# Fitting a helical minibinder to cytochrome b558

A tryptophan sits at the heart of this site on soluble cytochrome b558 from Ectothiorhodospira shaposhnikovii. Just before it in the target's chain comes a hydrophobic stretch of methionine, leucine and valine, and just after it a polar stretch rich in glutamate. A 70-residue minibinder meets this surface with its second and third helices.

Target sequence: NETEATLPVFTLEQVAEHHSPDDCWMAIHGKVYDLTPYVPNHPGPAGMMLVWCGQESTEAWETKSYGEPHSSLAARLLQRYLIGTLEEIT

Starting binder sequence: QNAERYKEELRRRFNANPGMTEEEFAEMAQEELREIQREARSERELRALQREVGELAAELYEEMMRRLQQ

The two are predicted to dock like this:
């Protein structure tokens, strides 16, 4: 079963371990993505994307702080990089 | 809101390194955002701090890029 319910659960500390351009994870809307393949192809300023590697970045995604407009195409592309879910923050 | 403490530190570090590279900028901002993740007591507080600090980071990034265009 390949549903989200069967994917690993990560902590924010685990996500934070992956904070470089060659190993870049982000947590967005409670889901964890390995965006390493996306970093070289990002159409905006690479430096701002790197700021959010290893981070919970829901707010940055929604406010376009990556230097690129949020779009439904970008949201569909994120699904390709999904690796797990984020442990809840209380 | 205690966002001002994080913002003041981000400004201080930015201003202390006028030749900051994009990689150095990203490392600096990542460190502040990780501190926010460690200290926030709720998802609502985390989001609010990320918004304020992320907005400042974007402003500083634009300033850095303008300096490179001199």
């Amino acid at each position: 079963n390949e549903t989200e319910a069967t994917l690993p659960v990560f902590t924010l500390e685990q996500v934070a371990e992956h904070h470089s351009p060659d190993d870049c994870w982000m947590a967005i809307h409670g889901k964890v993505y390995d965006l390493t393949p996306y970093v070289p192809n990002h159409p905006g300023p690479a430096g701002m994307m790197l700021v959010w590697c290893g981070q919970e970045s829901t707010e940055a995604w929604e406010t376009k702080s990556y230097g690129e407009p949020h779009s439904s195409l970008a949201a569909r592309l994120l699904q390709r990089y999904l690796i797990g879910t984020l442990e809840e923050i209380t | 809101q205690n966002a001002e403490r994080y913002k003041e530190e981000l400004r201080r570090r930015f201003n202390a390194n006028p030749g900051m590279t994009e990689e150095e900028f990203a490392e600096m901002a990542q460190e502040e955002l990780r501190e926010i993740q460690r200290e926030a007591r709720s998802e609502r507080e985390l989001r609010a701090l990320q918004r304020e600090v992320g907005e400042l980071a974007a402003e500083l990034y634009e300033e850095m890029m303008r300096r490179l265009q001199q």

Nothing here is measured: all structures and binding outcomes are computational predictions. Each step makes one or more substitutions in the best design so far and is judged against it.

## The helix faces that meet the target

Step 1 changes Q to N at position 30, in the binder's second helix. The glutamine hydrogen-bonds to the backbone of target H19 and L50 and rests against target V51. The N30 form is predicted to perform far worse than the best design so far, which is still the starting sequence.

The variant has no reliable placement on the target. Asparagine keeps the amide but is one carbon shorter, so it probably cannot reach the same backbone partners.

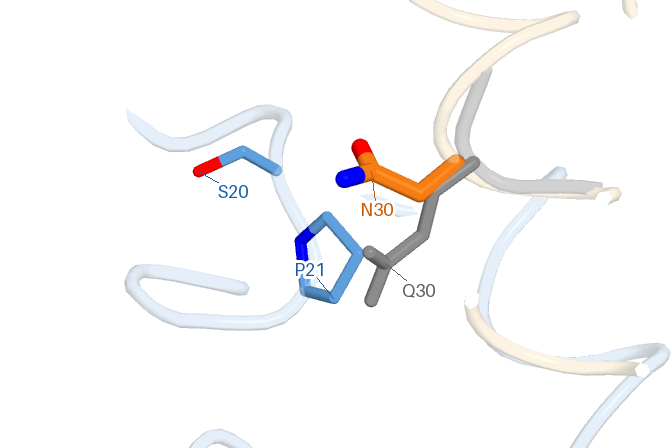
Q to N at position 30 near target S20 and P21, with the old binder laid onto the new pose, the old side chain gray, the new one orange and target residues blue. Each close-up shows one of several predicted models, with close polar atoms joined by dashes; only those that persist from model to model count as bonds in the text.

Step 2 changes R to P at position 47, in the third helix, where the arginine lies against target T58. This yields a binder expected to grip less firmly than the best design so far.

Its pose is too uncertain for contacts to be read. Proline lacks the backbone NH used in helical hydrogen bonding, so the cost may come from a disturbed helix as well as from the missing side chain.

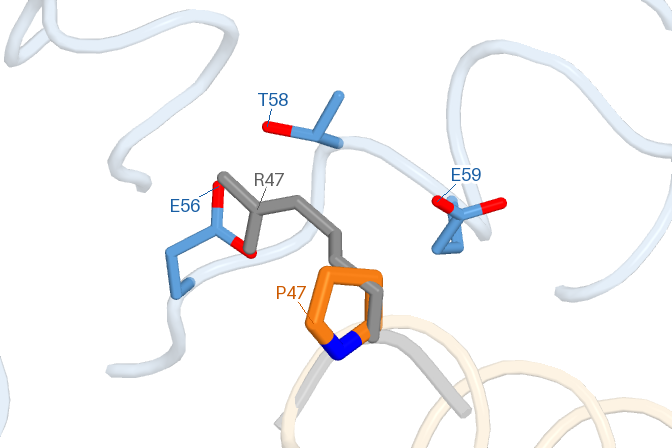
R to P at position 47, with target E56, T58 and E59.

Step 3 combines A to P at position 26 with Q to N at position 30. The alanine touches target L50, beside the glutamine's backbone hydrogen bonds. The result is modelled as a far looser binder than the best design so far.

No dependable pose emerges. N30 alone already brings a large loss, so any additional harm from a proline in the second helix cannot be separated out.

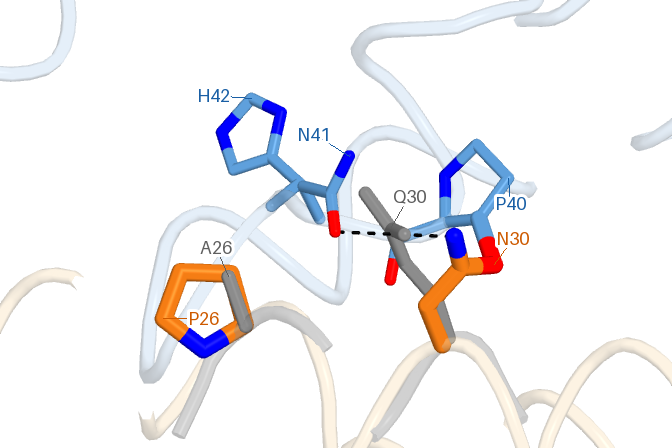
A to P at position 26 and Q to N at position 30 near target P40, N41 and H42, with the old binder overlaid on the new pose.

Step 4 changes A to I at position 57, in the third helix, where the alanine only grazes target M48. Against the target, the I57 form is predicted to perform better than the best design so far, and it is carried forward.

Isoleucine settles against both M48 and V51 of the target. Its larger, branched side chain probably fills space that a methyl group leaves open, shielding more hydrophobic surface from water.

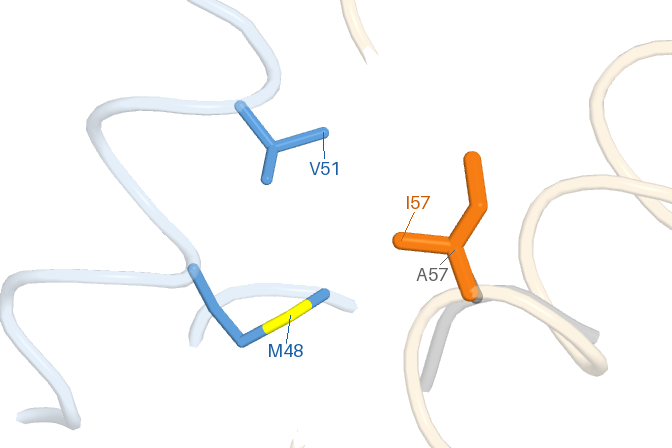
A to I at position 57, with target M48 and V51.

Step 5 changes Q to R at position 30. In the I57 design, this glutamine hydrogen-bonds to the backbone of target H19, L50 and C53 and touches V51. The substitution yields a binder computed to hold far less firmly than the best design so far.

Arginine lies against target H19, V51 and Q55 but keeps only the bond to L50. Binder R34 and Q37 gain contacts, while R47, Q50 and I57 lose theirs with target T58, W52 and M48, respectively. With asparagine also faring poorly, the position seems to need both glutamine's length and its ability to donate and accept hydrogen bonds.

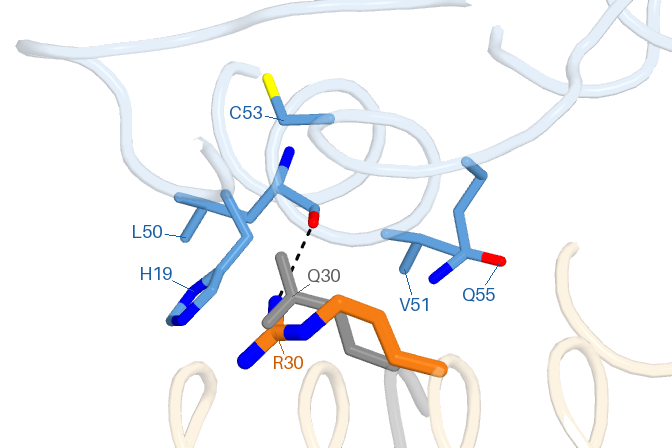
Q to R at position 30, with target H19, L50, V51, C53 and Q55.

Step 6 pairs E to A at position 8 with Y to F at position 61. Binder E8, in the first helix, has no lasting contact with the target, while Y61, in the third, covers target P45, G47 and M48. The result is predicted to be probably a looser binder than the best design so far, and is set aside.

Phenylalanine covers the same residues. Binder Q30 and R47 gain contacts, and Q37 leaves target L12. These shifts offer no clear explanation, and neither substitution can be singled out.

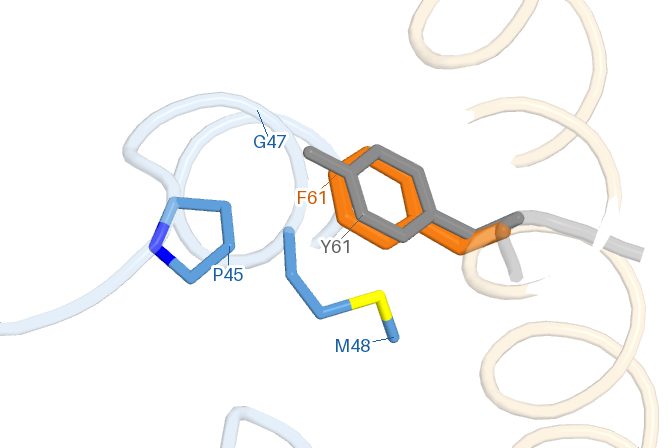
Y to F at position 61, with target P45, G47 and M48.

## Around the target's W52 and the loop that follows it

Step 7 changes Q to R at position 37, in the second helix, and Q to N at position 50, in the third. Both glutamines hydrogen-bond to the backbone of target E56; Q37 also touches target L12, and Q50 target W52. This form is predicted to perform better than the best design so far, and both substitutions are carried forward.

R37 stays on target L12 and now bonds to Q55, while N50 preserves the contacts with W52 and E56. Binder E43 and L46 pick up target I89 and E56, respectively, and A26 leaves target L50. This step alone cannot show which substitution helps.

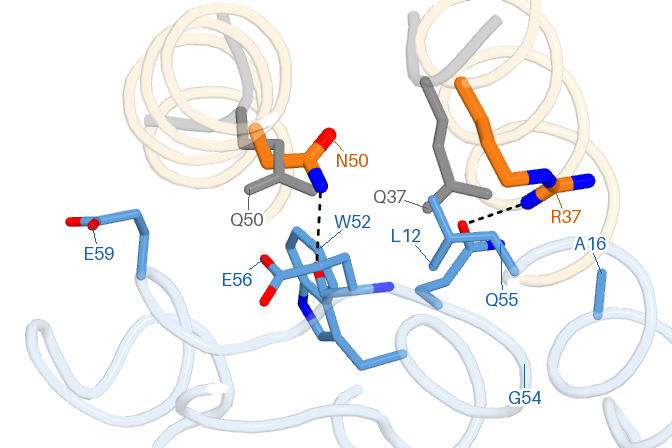
Q to R at position 37 and Q to N at position 50, with target residues including L12, W52, Q55 and E56.

Step 8 changes N back to Q at position 50, replacing the asparagine that touches target W52 and bonds to the E56 backbone. This yields a binder with a weaker predicted grip than the best design so far.

Glutamine keeps the backbone bond but leans on target E59 in place of W52. Binder A26 gains contacts, whereas those just acquired by R37, E43 and L46 disappear. The comparison isolates a benefit from N50, whose shorter side chain may let the third helix sit closer.

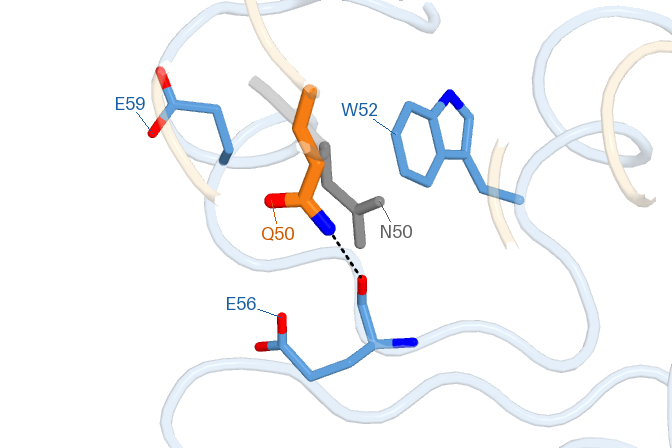
N to Q at position 50, with target W52, E56 and E59.

Step 9 evaluates N to R at position 50, again replacing the partner of target W52 and the E56 backbone. The result is modelled as a far looser binder than the best design so far.

Arginine forms salt bridges with target E56 and E59 but gives up both original contacts, and binder R37 loses target L12 and Q55. Matching the local charge apparently cannot make up for the close fit of a small amide.

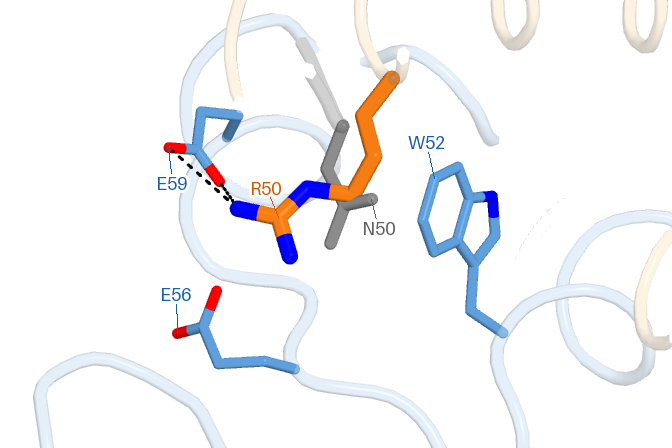
N to R at position 50, with target W52, E56 and E59.

Step 10 changes L to T at position 33, where the second helix presses leucine against target W52 and Q55. The T33 form is computed to perform far worse than the best design so far.

Threonine touches the same residues and even adds a hydrogen bond to target Q55. Salt bridges rearrange elsewhere, with binder R51 losing target E59. A smaller, more polar side chain probably buries the tryptophan less well, and threonine is also less suited to a helix.

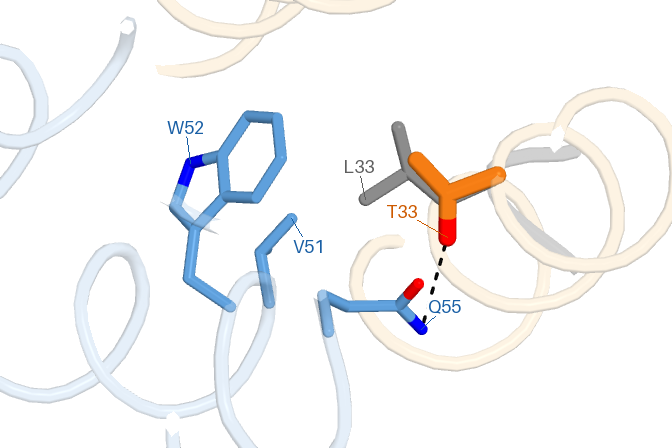
L to T at position 33, with target V51, W52 and Q55.

## The binder's connecting loop and the target's acidic flank

Step 11 changes R to H at position 41, in the loop between the second and third helices, where arginine just brushes target T90. This yields a binder expected to grip about as firmly as the best design so far, so R41 stays.

Histidine makes similarly faint contact with T90. Binder Q30 gains packing against target H19 and R37 a salt bridge with target E13, without evident benefit. Position 41 seems to contribute little.

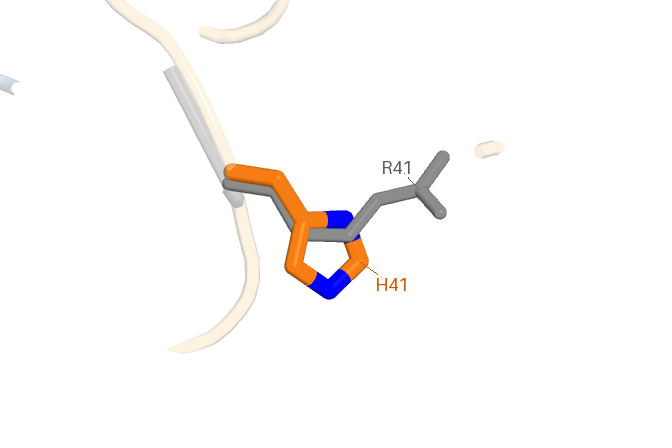
R to H at position 41, with no target residue near enough to draw.

Step 12 evaluates R to K at position 47. Here the arginine lies along target T58 and E59 and forms a salt bridge with E59. The result is predicted to be about as tight a binder as the best design so far, and is not adopted.

Lysine rests against target E56 instead, while binder R51 gains a salt bridge with target E62. This acidic surface may offer long, positive side chains several roughly equivalent arrangements.

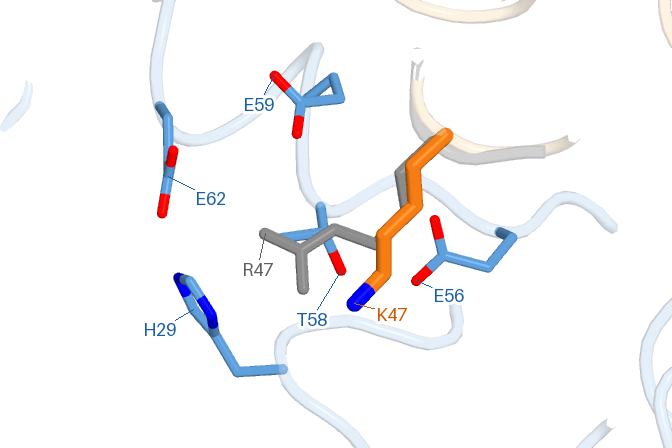
R to K at position 47, with target H29, E56, T58, E59 and E62.

Step 13 changes R to N at position 41, the loop residue that skims target T90. In the prediction, the N41 form performs on a par with the best design so far, which stays unchanged.

Asparagine also hardly reaches T90, and contacts shift at binder R37, R47 and I57 with little net effect. Similar outcomes for such different side chains suggest a tolerant, peripheral position.

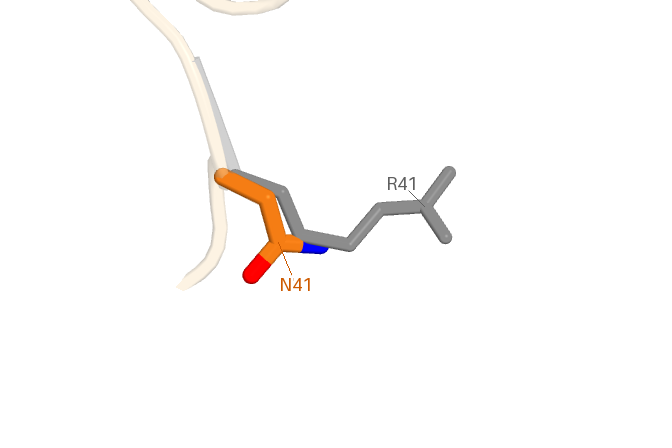
R to N at position 41, with no target residue within drawing range.

Step 14 combines R to Y at position 47 with I to N at position 57. The arginine touches target T58 and pairs with E59, and the isoleucine covers target M48 and V51. Together the substitutions yield a binder with a far weaker predicted grip than the best design so far.

The binder cannot be placed with confidence. Removing a positive charge beside glutamates and putting an amide on a hydrophobic patch could both hurt, but their shares are unknown.

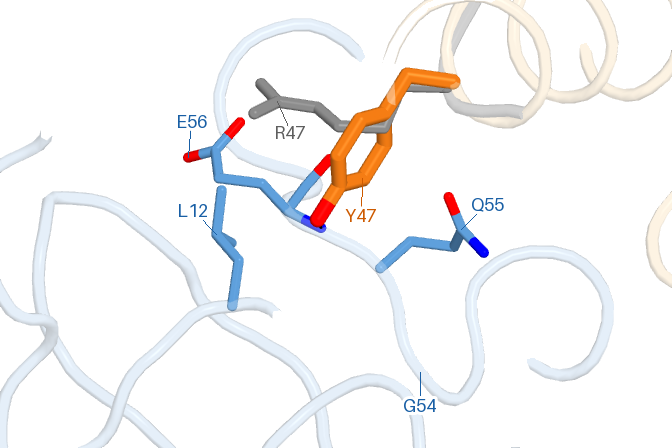
R to Y at position 47 near target L12, G54, Q55 and E56, with the old binder superimposed on the new pose.

## The target's L12 and the surrounding rim

Step 15 evaluates R back to Q at position 37, where arginine touches target L12 and hydrogen-bonds to Q55. The result is modelled as a tighter binder than the best design so far and takes its place, retaining N50 and I57.

Glutamine keeps only the L12 contact, so its contacts do not explain the gain. The comparison does suggest that N50 accounts for the improvement in step 7, and shows why substitutions accepted together are worth testing separately.

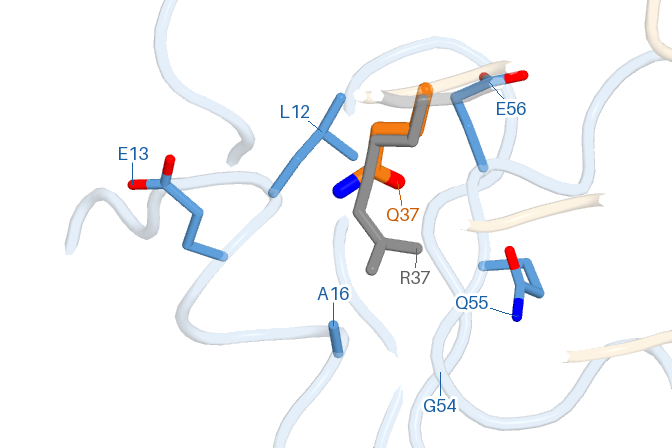
R to Q at position 37, with target L12, E13, A16, G54, Q55 and E56.

Step 16 changes Q to V at position 37 and R to H at position 47. The glutamine touches target L12, while the arginine now lies on target T58 and E59 and forms salt bridges with E59 and E62. This form is predicted to perform far worse than the best design so far.

There is no trustworthy pose to inspect. Valine is shorter and less helix-friendly than glutamine, and histidine is shorter than arginine and mostly uncharged at neutral pH. Either or both could be responsible.

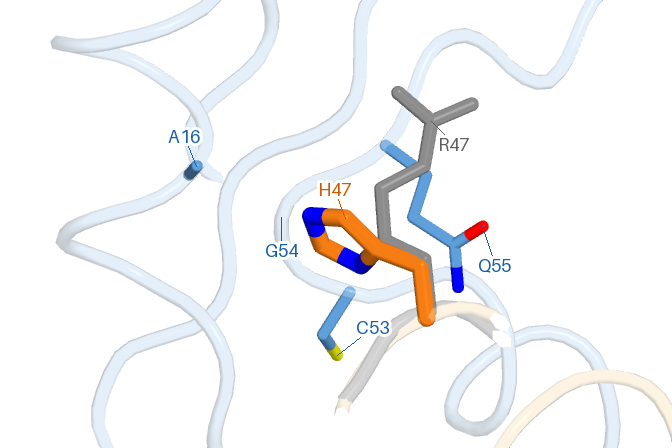
R to H at position 47 near target A16, C53, G54 and Q55, with the old binder laid over the new pose.

Step 17 changes E to A at position 55, a third-helix residue with no persistent target contact. This yields a binder computed to grip about as firmly as the best design so far, so E55 stays.

Alanine likewise stays clear of the target. Binder R34 and Q37 gain backbone bonds to target A16 and L12, and Q30 loses its bond to target C53. The side chain at position 55 appears to matter little.

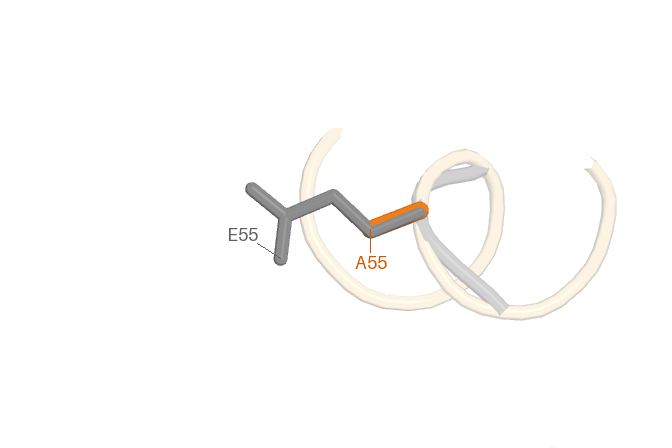
E to A at position 55, with no target residue close enough to show.

## The interface as a whole

The best design overall comes from step 15 and differs from the start by Q to N at position 50 and A to I at position 57. It is predicted to bind far better than the starting design, with moderate confidence in the modelled interface.

Final binder sequence: QNAERYKEELRRRFNANPGMTEEEFAEMAQEELREIQREARSERELRALNREVGELIAELYEEMMRRLQQ

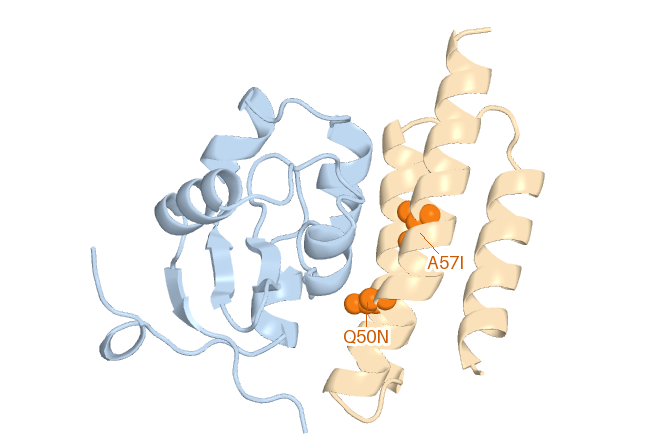
The whole final complex, with the target pale blue, the binder pale orange and the side chains that differ from the start as orange spheres.

The predictions favor substantial hydrophobic side chains over the target's nonpolar stretch: leucine at binder position 33 against W52, and isoleucine at 57 against M48 and V51. Binder F25, A29 and Y61 extend this cover, though none is tested alone. They also favor amides of particular lengths, with glutamine at 30 reaching the target backbone at H19, L50 and C53, and asparagine at 50 touching W52 while bonding to the E56 backbone. Beside target L12, glutamine is preferred to arginine at 37.

Along the acidic flank, arginine or lysine serves at binder position 47, with R51 also pairing with target glutamate, while positions 41 and 55 tolerate the substitutions tried. The predictions argue against proline in the contacting helices, small polar residues at the hydrophobic contacts, a shorter amide at 30, and arginine at 30 or 50, even where a new hydrogen bond or salt bridge appears.